# Designing a minibinder against an MqsA family antitoxin

The target is an MqsA family antitoxin from a type II toxin-antitoxin system of Pseudomonadota, and the sequence used may be just one domain of it. The site lay mostly along its N-terminal helical stretch, with a second helical patch farther down the chain. The binder was a helical protein of 93 residues.

Target sequence: MQRMADTLQAFMRDMDARQAAELRATRKRLGLKQAEAAAIFGGGANAFSEYERGIRQPSKSMLLLLQLLDRHPELLSEVRQSAQLGT

Starting binder: MSYFEQYNDFDKEEYKELSGMSDEELKKLLKENPLLETYIFRLIIGGALKEDLEEAMKFAERFAKVAGYSEEEIKNMLEYIEVAAEEYEKENQ

The two are predicted to dock like this:
């Protein structure tokens, strides 16, 4: 049982690493540095460093927004403008 | 303990919505949304812990086949879910 649990934790760790890698690839396709992504999508200044190292999991809404932008990158300028919270 | 705390926010309605998708709908979702793959797997684990283990394992197998996992990977995934559910039950006794 304990040996099986250790092996299975490695399985989940590999799954998390795959998501972190895909998130990093998506951010890079959008042309965003980690700090820029945090400023647009929120979560704090270190959010994308943490997501991309697998330390934290992004919310479903963030994942959906990123996937939408990956398919429609022309919308990024509109999302960036809205994220600034205007004057 | 910290492992199972990640499932405290389990969304039963989202789980039911995803588990009710056809294989075709699920395949399209995963093809268009690779970022959701691990999110959905965690949701399935949540279903195994909070809802019904047998139903969750059936959904996990469908998910894995649609996502293109090998037979060995599917066996490992199902074993992971079953062991996690056993540990969860022990922790809650």
């Amino acid at each position: 049982m304990q040996r099986m649990a250790d092996t299975l934790q490695a399985f989940m760790r590999d799954m998390d690493a795959r998501q972190a890698a895909e998130l990093r690839a998506t951010r890079k396709r959008l042309g965003l540095k980690q700090a820029e992504a945090a400023a647009i999508f929120g979560g704090g200044a270190n959010a994308f460093s943490e997501y991309e190292r697998g330390i934290r999991q992004p919310s479903k809404s963030m994942l959906l927004l990123l996937q939408l932008l990956d398919r429609h990158p022309e919308l990024l300028s509109e999302v960036r403008q809205s994220a600034q919270l205007g004057t | 303990m910290s492992y199972f705390e990640q499932y405290n926010d389990f969304d039963k309605e989202e789980y039911k919505e995803l588990s009710g998708m056809s294989d075709e709908e699920l395949k399209k979702l995963l093809k268009e949304n690779p970022l959701l793959e691990t999110y959905i797997f965690r949701l399935i684990i949540g279903g195994a812990l909070k809802e019904d283990l047998e139903e969750a394992m059936k959904f996990a197998e469908r998910f894995a086949k649609v996502a293109g996992y090998s037979e060995e990977e599917i066996k490992n995934m199902l074993e992971y879910i079953e062991v996690a559910a056993e540990e969860y039950e022990k922790e809650n006794q």

Every structure and binding outcome described here was computed, and nothing was measured. A script chose the substitutions, and each mutant was built on and compared with the current lead, initially the starting binder.

## Helices 4 and 6 of the binder

Glu79→Met had no predicted effect on binding. In helix 6, the glutamate had only grazed the target's Met4 and Leu8, whereas methionine rested against Leu8. One nonpolar side chain suits another, but this contact apparently added little, and Glu79 stayed.

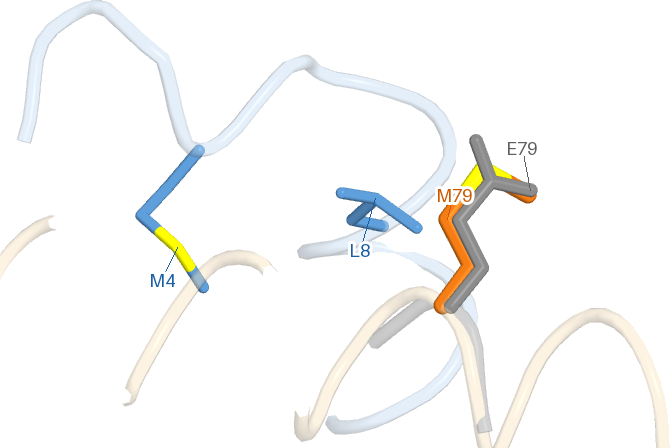
Glu79→Met beside target Met4 and Leu8, with the old side chain in gray, the new one in orange and target residues in blue. Each close-up shows one of several predicted models, with close polar atoms joined by dashes; a bond that most other predictions lack is treated as absent in the text.

For Tyr39→Asp, the predicted binding verdict was unfavorable. The tyrosine, in helix 4, had lain against the target's Lys60 and Leu63. Aspartate gave up both for a hydrogen bond to target Gln19, and binder Tyr69 lost its hydrogen bond to target Arg18. A small, charged group was probably a poor replacement for a ring covering leucine and the hydrocarbon stem of lysine. Tyr39 was kept.

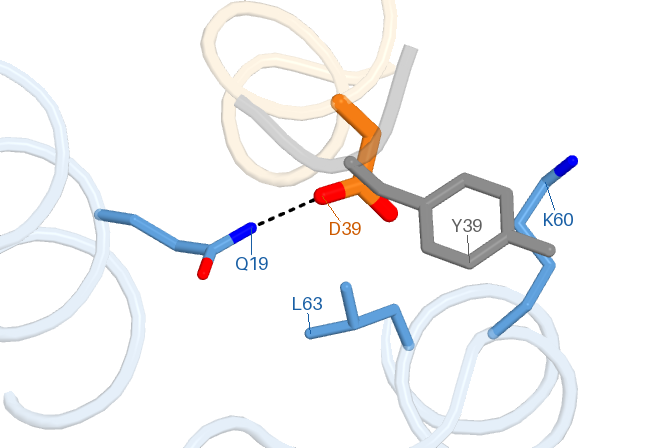
Tyr39→Asp with target Gln19, Lys60 and Leu63.

When Thr38→Phe modified the binder, its computed affinity held steady. This helix 4 threonine had hydrogen-bonded to the backbone of target Met15 and touched both Met15 and Gln19. Phenylalanine could not make that bond, but it kept the packing and reached target Arg18, which again lost its bond to binder Tyr69. The extra surface may have offset the lost polar contacts. The lead did not change.

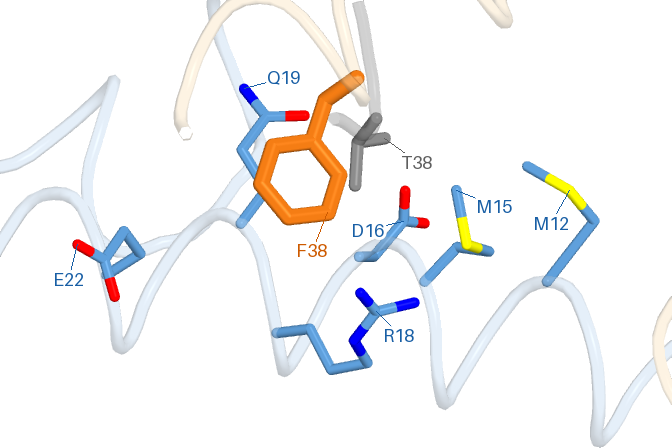
Thr38→Phe among target Met15, Arg18, Gln19 and their neighbors.

Against the target, Tyr80→Ser made for a better predicted binder. The helix 6 tyrosine had contacted target Leu8 and Met12, while serine sat against Thr7 and Leu8. Changes spread well beyond this position: binder Tyr3 met target Gln9, Glu32 settled against target Arg71, and Asn33 switched its hydrogen bond from Arg71 to Gln67. Meanwhile, binder Pro34 and Phe41 lost contact with target Glu22 and Met12, respectively.

Removing the bulky ring may have let the helices seat more comfortably, a reminder that a larger side chain does not always fit better. This mutant became the current lead.

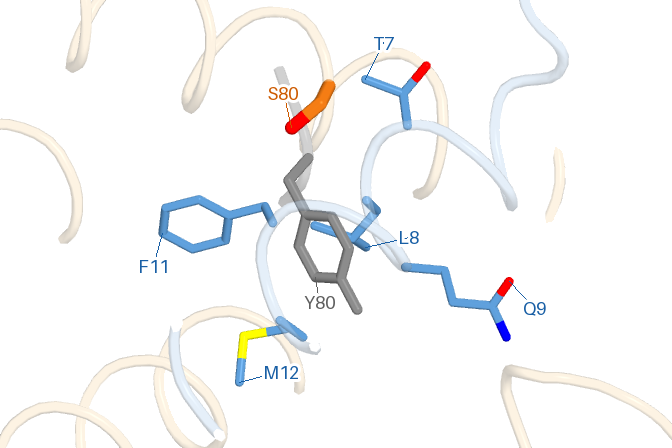
Tyr80→Ser facing target Thr7, Leu8 and Met12.

## Around the target's Lys60 and Met15

The model suggested that Glu14→Asp left affinity higher than before. Both acids, in binder helix 2, lay against target Lys60 and formed a salt bridge with it, so the local contacts did not explain the gain. Elsewhere, binder Tyr69 reached target Phe11 and Ile81 reached target Leu8, while Glu37 lost its salt bridge to target Arg18. Aspartate is one methylene shorter and may have shifted the binder toward better nonpolar packing. The current lead now carried Tyr80→Ser/Glu14→Asp.

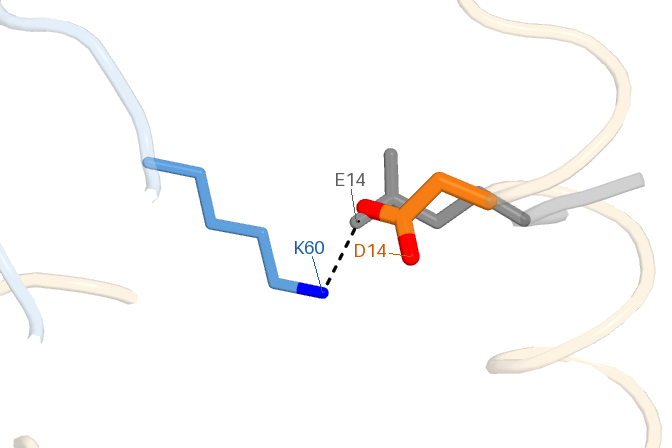
Glu14→Asp next to target Lys60.

Per the model, Phe41→Val moved binding neither up nor down. From helix 4, phenylalanine had contacted target Phe11 and Met15, and valine touched these as well as Met12. Binder Arg42 lost its hydrogen bond to target Gln57, and Tyr69 let go of Phe11 and Arg18. This greasy patch seemed to accept a smaller nonpolar residue, but without a gain, Phe41 remained.

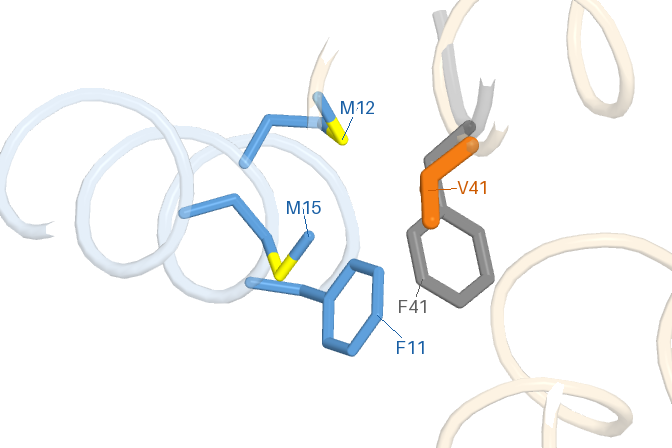
Phe41→Val against target Phe11, Met12 and Met15.

Glu37→Phe was predicted to be unfavorable. Old and new side chains alike leaned from helix 4 onto target Met15, so the ring found no additional partner. Binder Pro34 gained contact with target Gln67 and Phe41 with Met12, but Asn33 lost its hydrogen bond to Gln67, and Leu35 parted from target Gln19. The ring may have disturbed the seating of the start of helix 4, and the substitution was dropped.

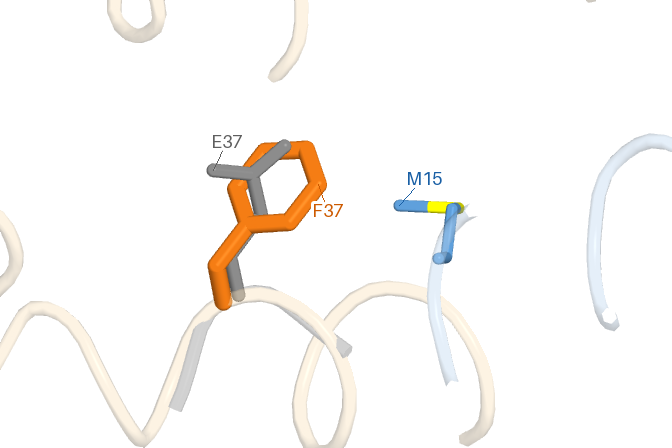
Glu37→Phe beside target Met15.

## The two ends of the interface

Looking at Tyr3→Glu, the computed verdict was neutral. In helix 1, tyrosine had rested on target Gln9. Glutamate lost that contact and came near the like-charged target Asp6, while the salt bridge from binder Glu87 to target Arg3 disappeared. Such changes would ordinarily count against a design, so their lack of effect suggested that this edge contributed little. Tyr3 stayed.

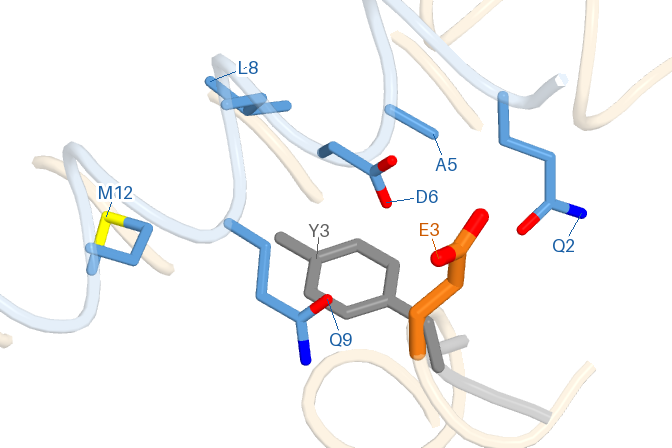
Tyr3→Glu near target Asp6, Gln9 and the surrounding residues.

With Ala84→Val, the binder's predicted affinity fell. The helix 6 alanine had just brushed target Ala5 and Leu8. Valine pressed against both, and binder Phe41 gained target Met12, but the Arg42 hydrogen bond to target Gln57 and the Glu87 salt bridge to target Arg3 were lost. What looked like a gap to fill may have been a close approach between helices, with little room to spare. Alanine was retained.

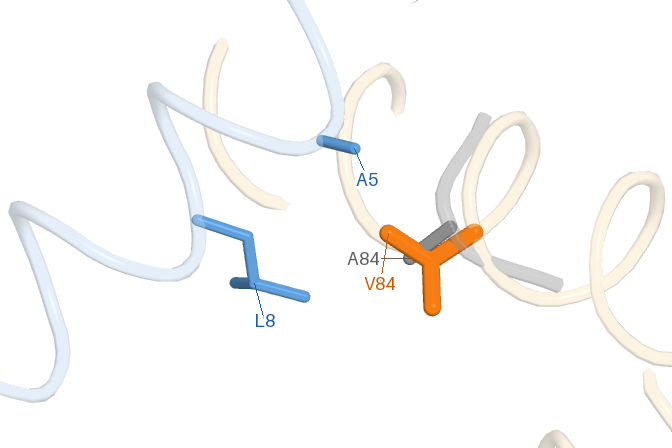
Ala84→Val opposite target Ala5 and Leu8.

Leu35→Lys made for an essentially unchanged binder in the prediction. At the start of helix 4, leucine had nestled among target Gln19, Glu22, Leu23, Leu63 and Gln67. Lysine kept the backbone hydrogen bond to Gln67, lay along Thr26 and Leu66, hydrogen-bonded to Thr26, and formed salt bridges with Glu22 and Asp70. However, it left Leu23 and Leu63 and approached the positive Arg29, while binder Asn33 lost its bond to Gln67. The new polar contacts seemed only to balance these costs, and Leu35 was kept.

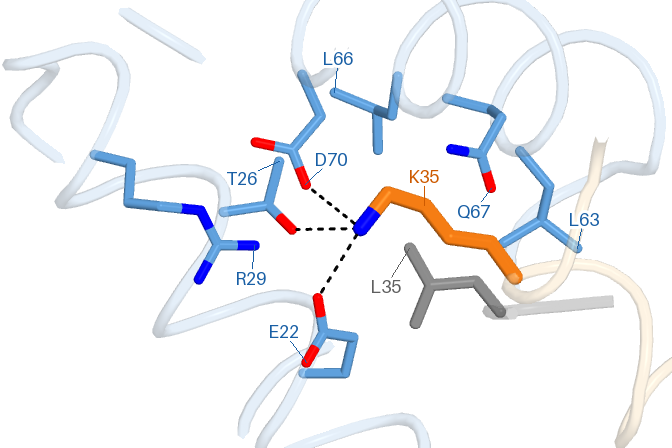
Leu35→Lys among target Glu22, Thr26, Arg29, Gln67 and Asp70.

The model suggested that Val83→Arg left affinity where it was. Both side chains reached from helix 6 to target Met4, though binder Tyr69 lost contact with target Phe11 in the mutant. Arginine's hydrocarbon stem could plausibly stand in for valine, but its charge found no partner. The substitution was not adopted.

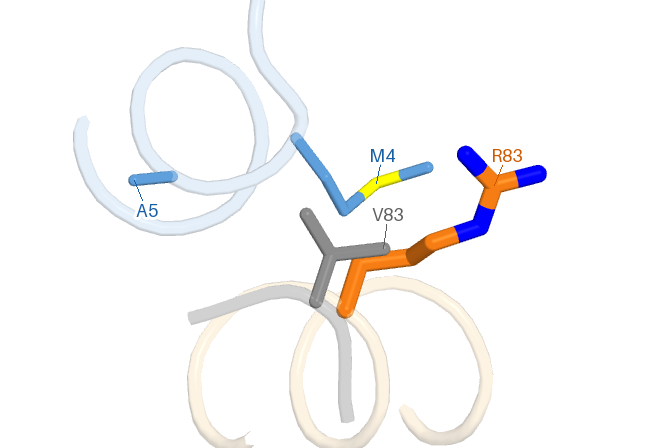
Val83→Arg near target Met4 and Ala5.

## Charged contacts and the target's N-terminal helix

According to the model, Asp14→Asn moved binding downward relative to the current lead. Asparagine still touched target Lys60, but a hydrogen bond replaced the salt bridge, and binder Glu87 lost its pairing with target Arg3. Because asparagine and aspartate are nearly the same size, the comparison pointed to the negative charge as important. Asp14 stayed.

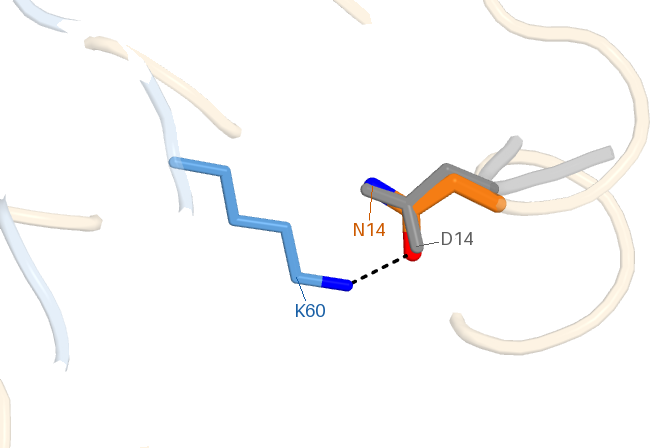
Asp14→Asn next to target Lys60.

Ala84→Leu had an unfavorable predicted effect. Where alanine had lightly touched target Ala5 and Leu8, leucine packed against Leu8 alone. Binder Thr38 lost contact with target Asp16, and the Glu87 bridge to Arg3 broke again. With valine and leucine both faring worse, added bulk was the likely problem, and the lead kept alanine.

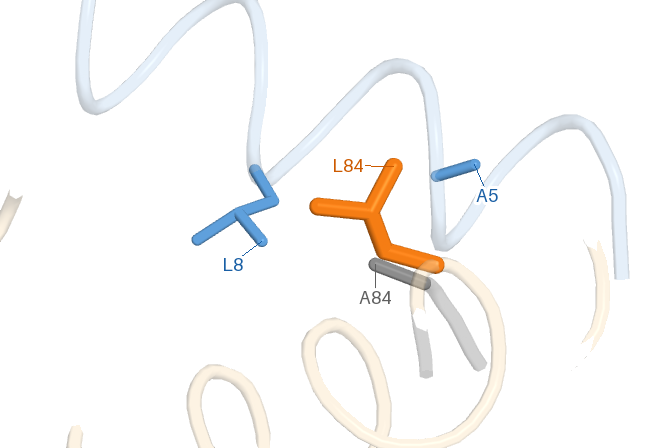
Ala84→Leu opposite target Ala5 and Leu8.

For Val83→Lys, the modelled binding verdict was neutral. Lysine preserved valine's contact with target Met4. Binder Glu87 gained a hydrogen bond to the backbone of target Ala5, while Tyr69 lost target Phe11. As with arginine, a long side chain could presumably touch Met4 and leave its charge in solvent. Val83 remained.

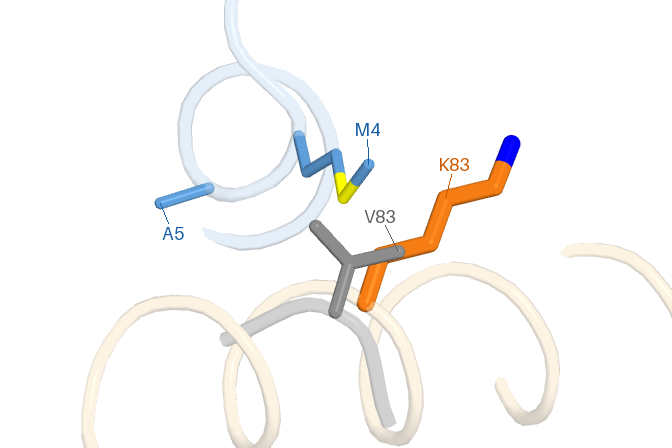
Val83→Lys near target Met4 and Ala5.

When Tyr3→Phe altered the binder, predicted affinity held steady. The ring kept its contact with target Gln9 and added one with Leu8. Neither removing the hydroxyl nor, earlier, replacing the whole ring had mattered, which suggested a permissive position. The lead was unchanged.

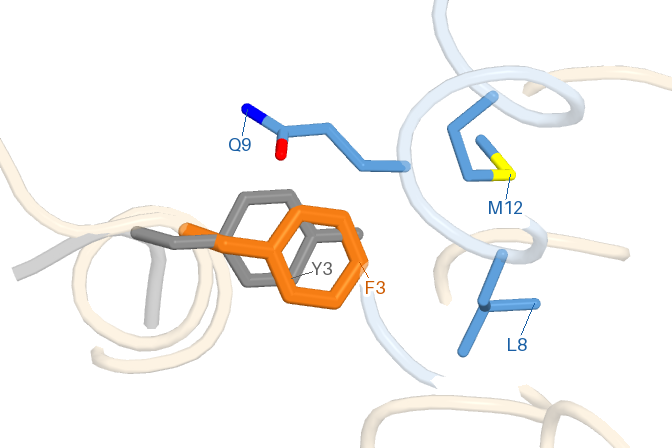
Tyr3→Phe by target Leu8, Gln9 and Met12.

Against the target, Arg42→Phe made for a far worse predicted binder. From helix 4, arginine had lain against target Met12 and Gln57, formed a salt bridge with Asp16 and hydrogen-bonded to Gln57. Phenylalanine merely grazed Met12. Distant contacts also went, including binder Asn33 with target Gln67, Ile81 with Leu8, and Glu87 with Arg3. Arginine probably anchored the interface by combining a nonpolar stem with a charged, hydrogen-bonding tip, and it was kept.

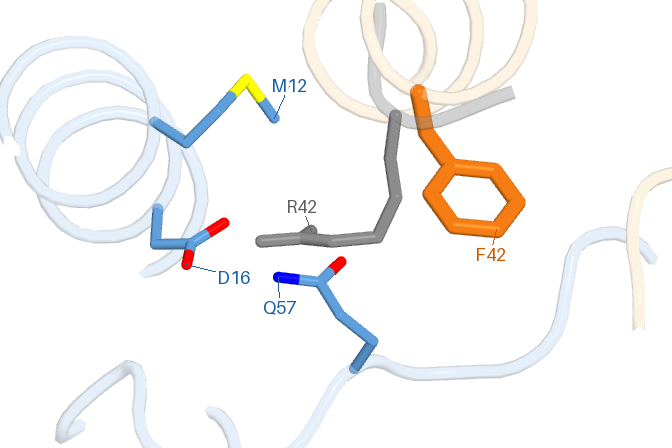
Arg42→Phe with target Met12, Asp16 and Gln57.

## The interface as a whole

The best design carried Glu14→Asp/Tyr80→Ser. It was predicted to bind far better than the starting binder, with a confidently modelled interface.

Final binder: MSYFEQYNDFDKEDYKELSGMSDEELKKLLKENPLLETYIFRLIIGGALKEDLEEAMKFAERFAKVAGYSEEEIKNMLESIEVAAEEYEKENQ

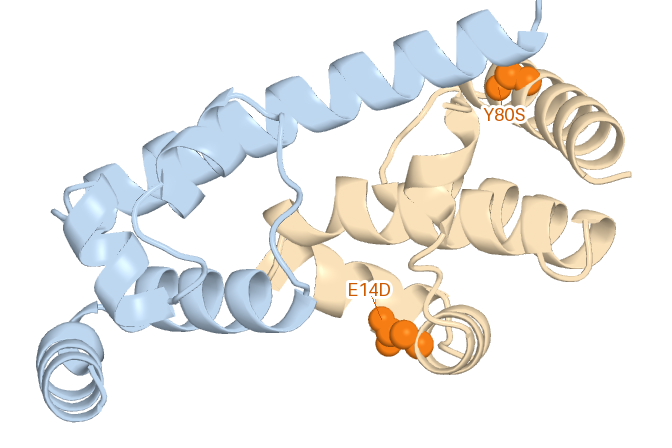
The final complex, with the target in pale blue, the binder in pale orange and the substituted Asp14 and Ser80 side chains as orange spheres.

The predictions favored a binder that covered the target's Leu8, Phe11, Met12 and Met15 with nonpolar side chains, here including Phe41, Ile45, Met77 and Ile81, and held specific charge pairs alongside them. Arginine at binder position 42, facing target Asp16 and Gln57, appeared most important. Target Lys60 was best served by a short acid at position 14 and the tyrosine ring at 39, while small residues at 80 and 84 suited the approach to target Leu8.

Binder positions 3, 35, 38, 41, 79 and 83 tolerated the replacements tried, without predicted benefit. The changes the predictions disfavored were phenylalanine at 42 or 37, aspartate at 39, loss of the charge at 14, and extra bulk at 84.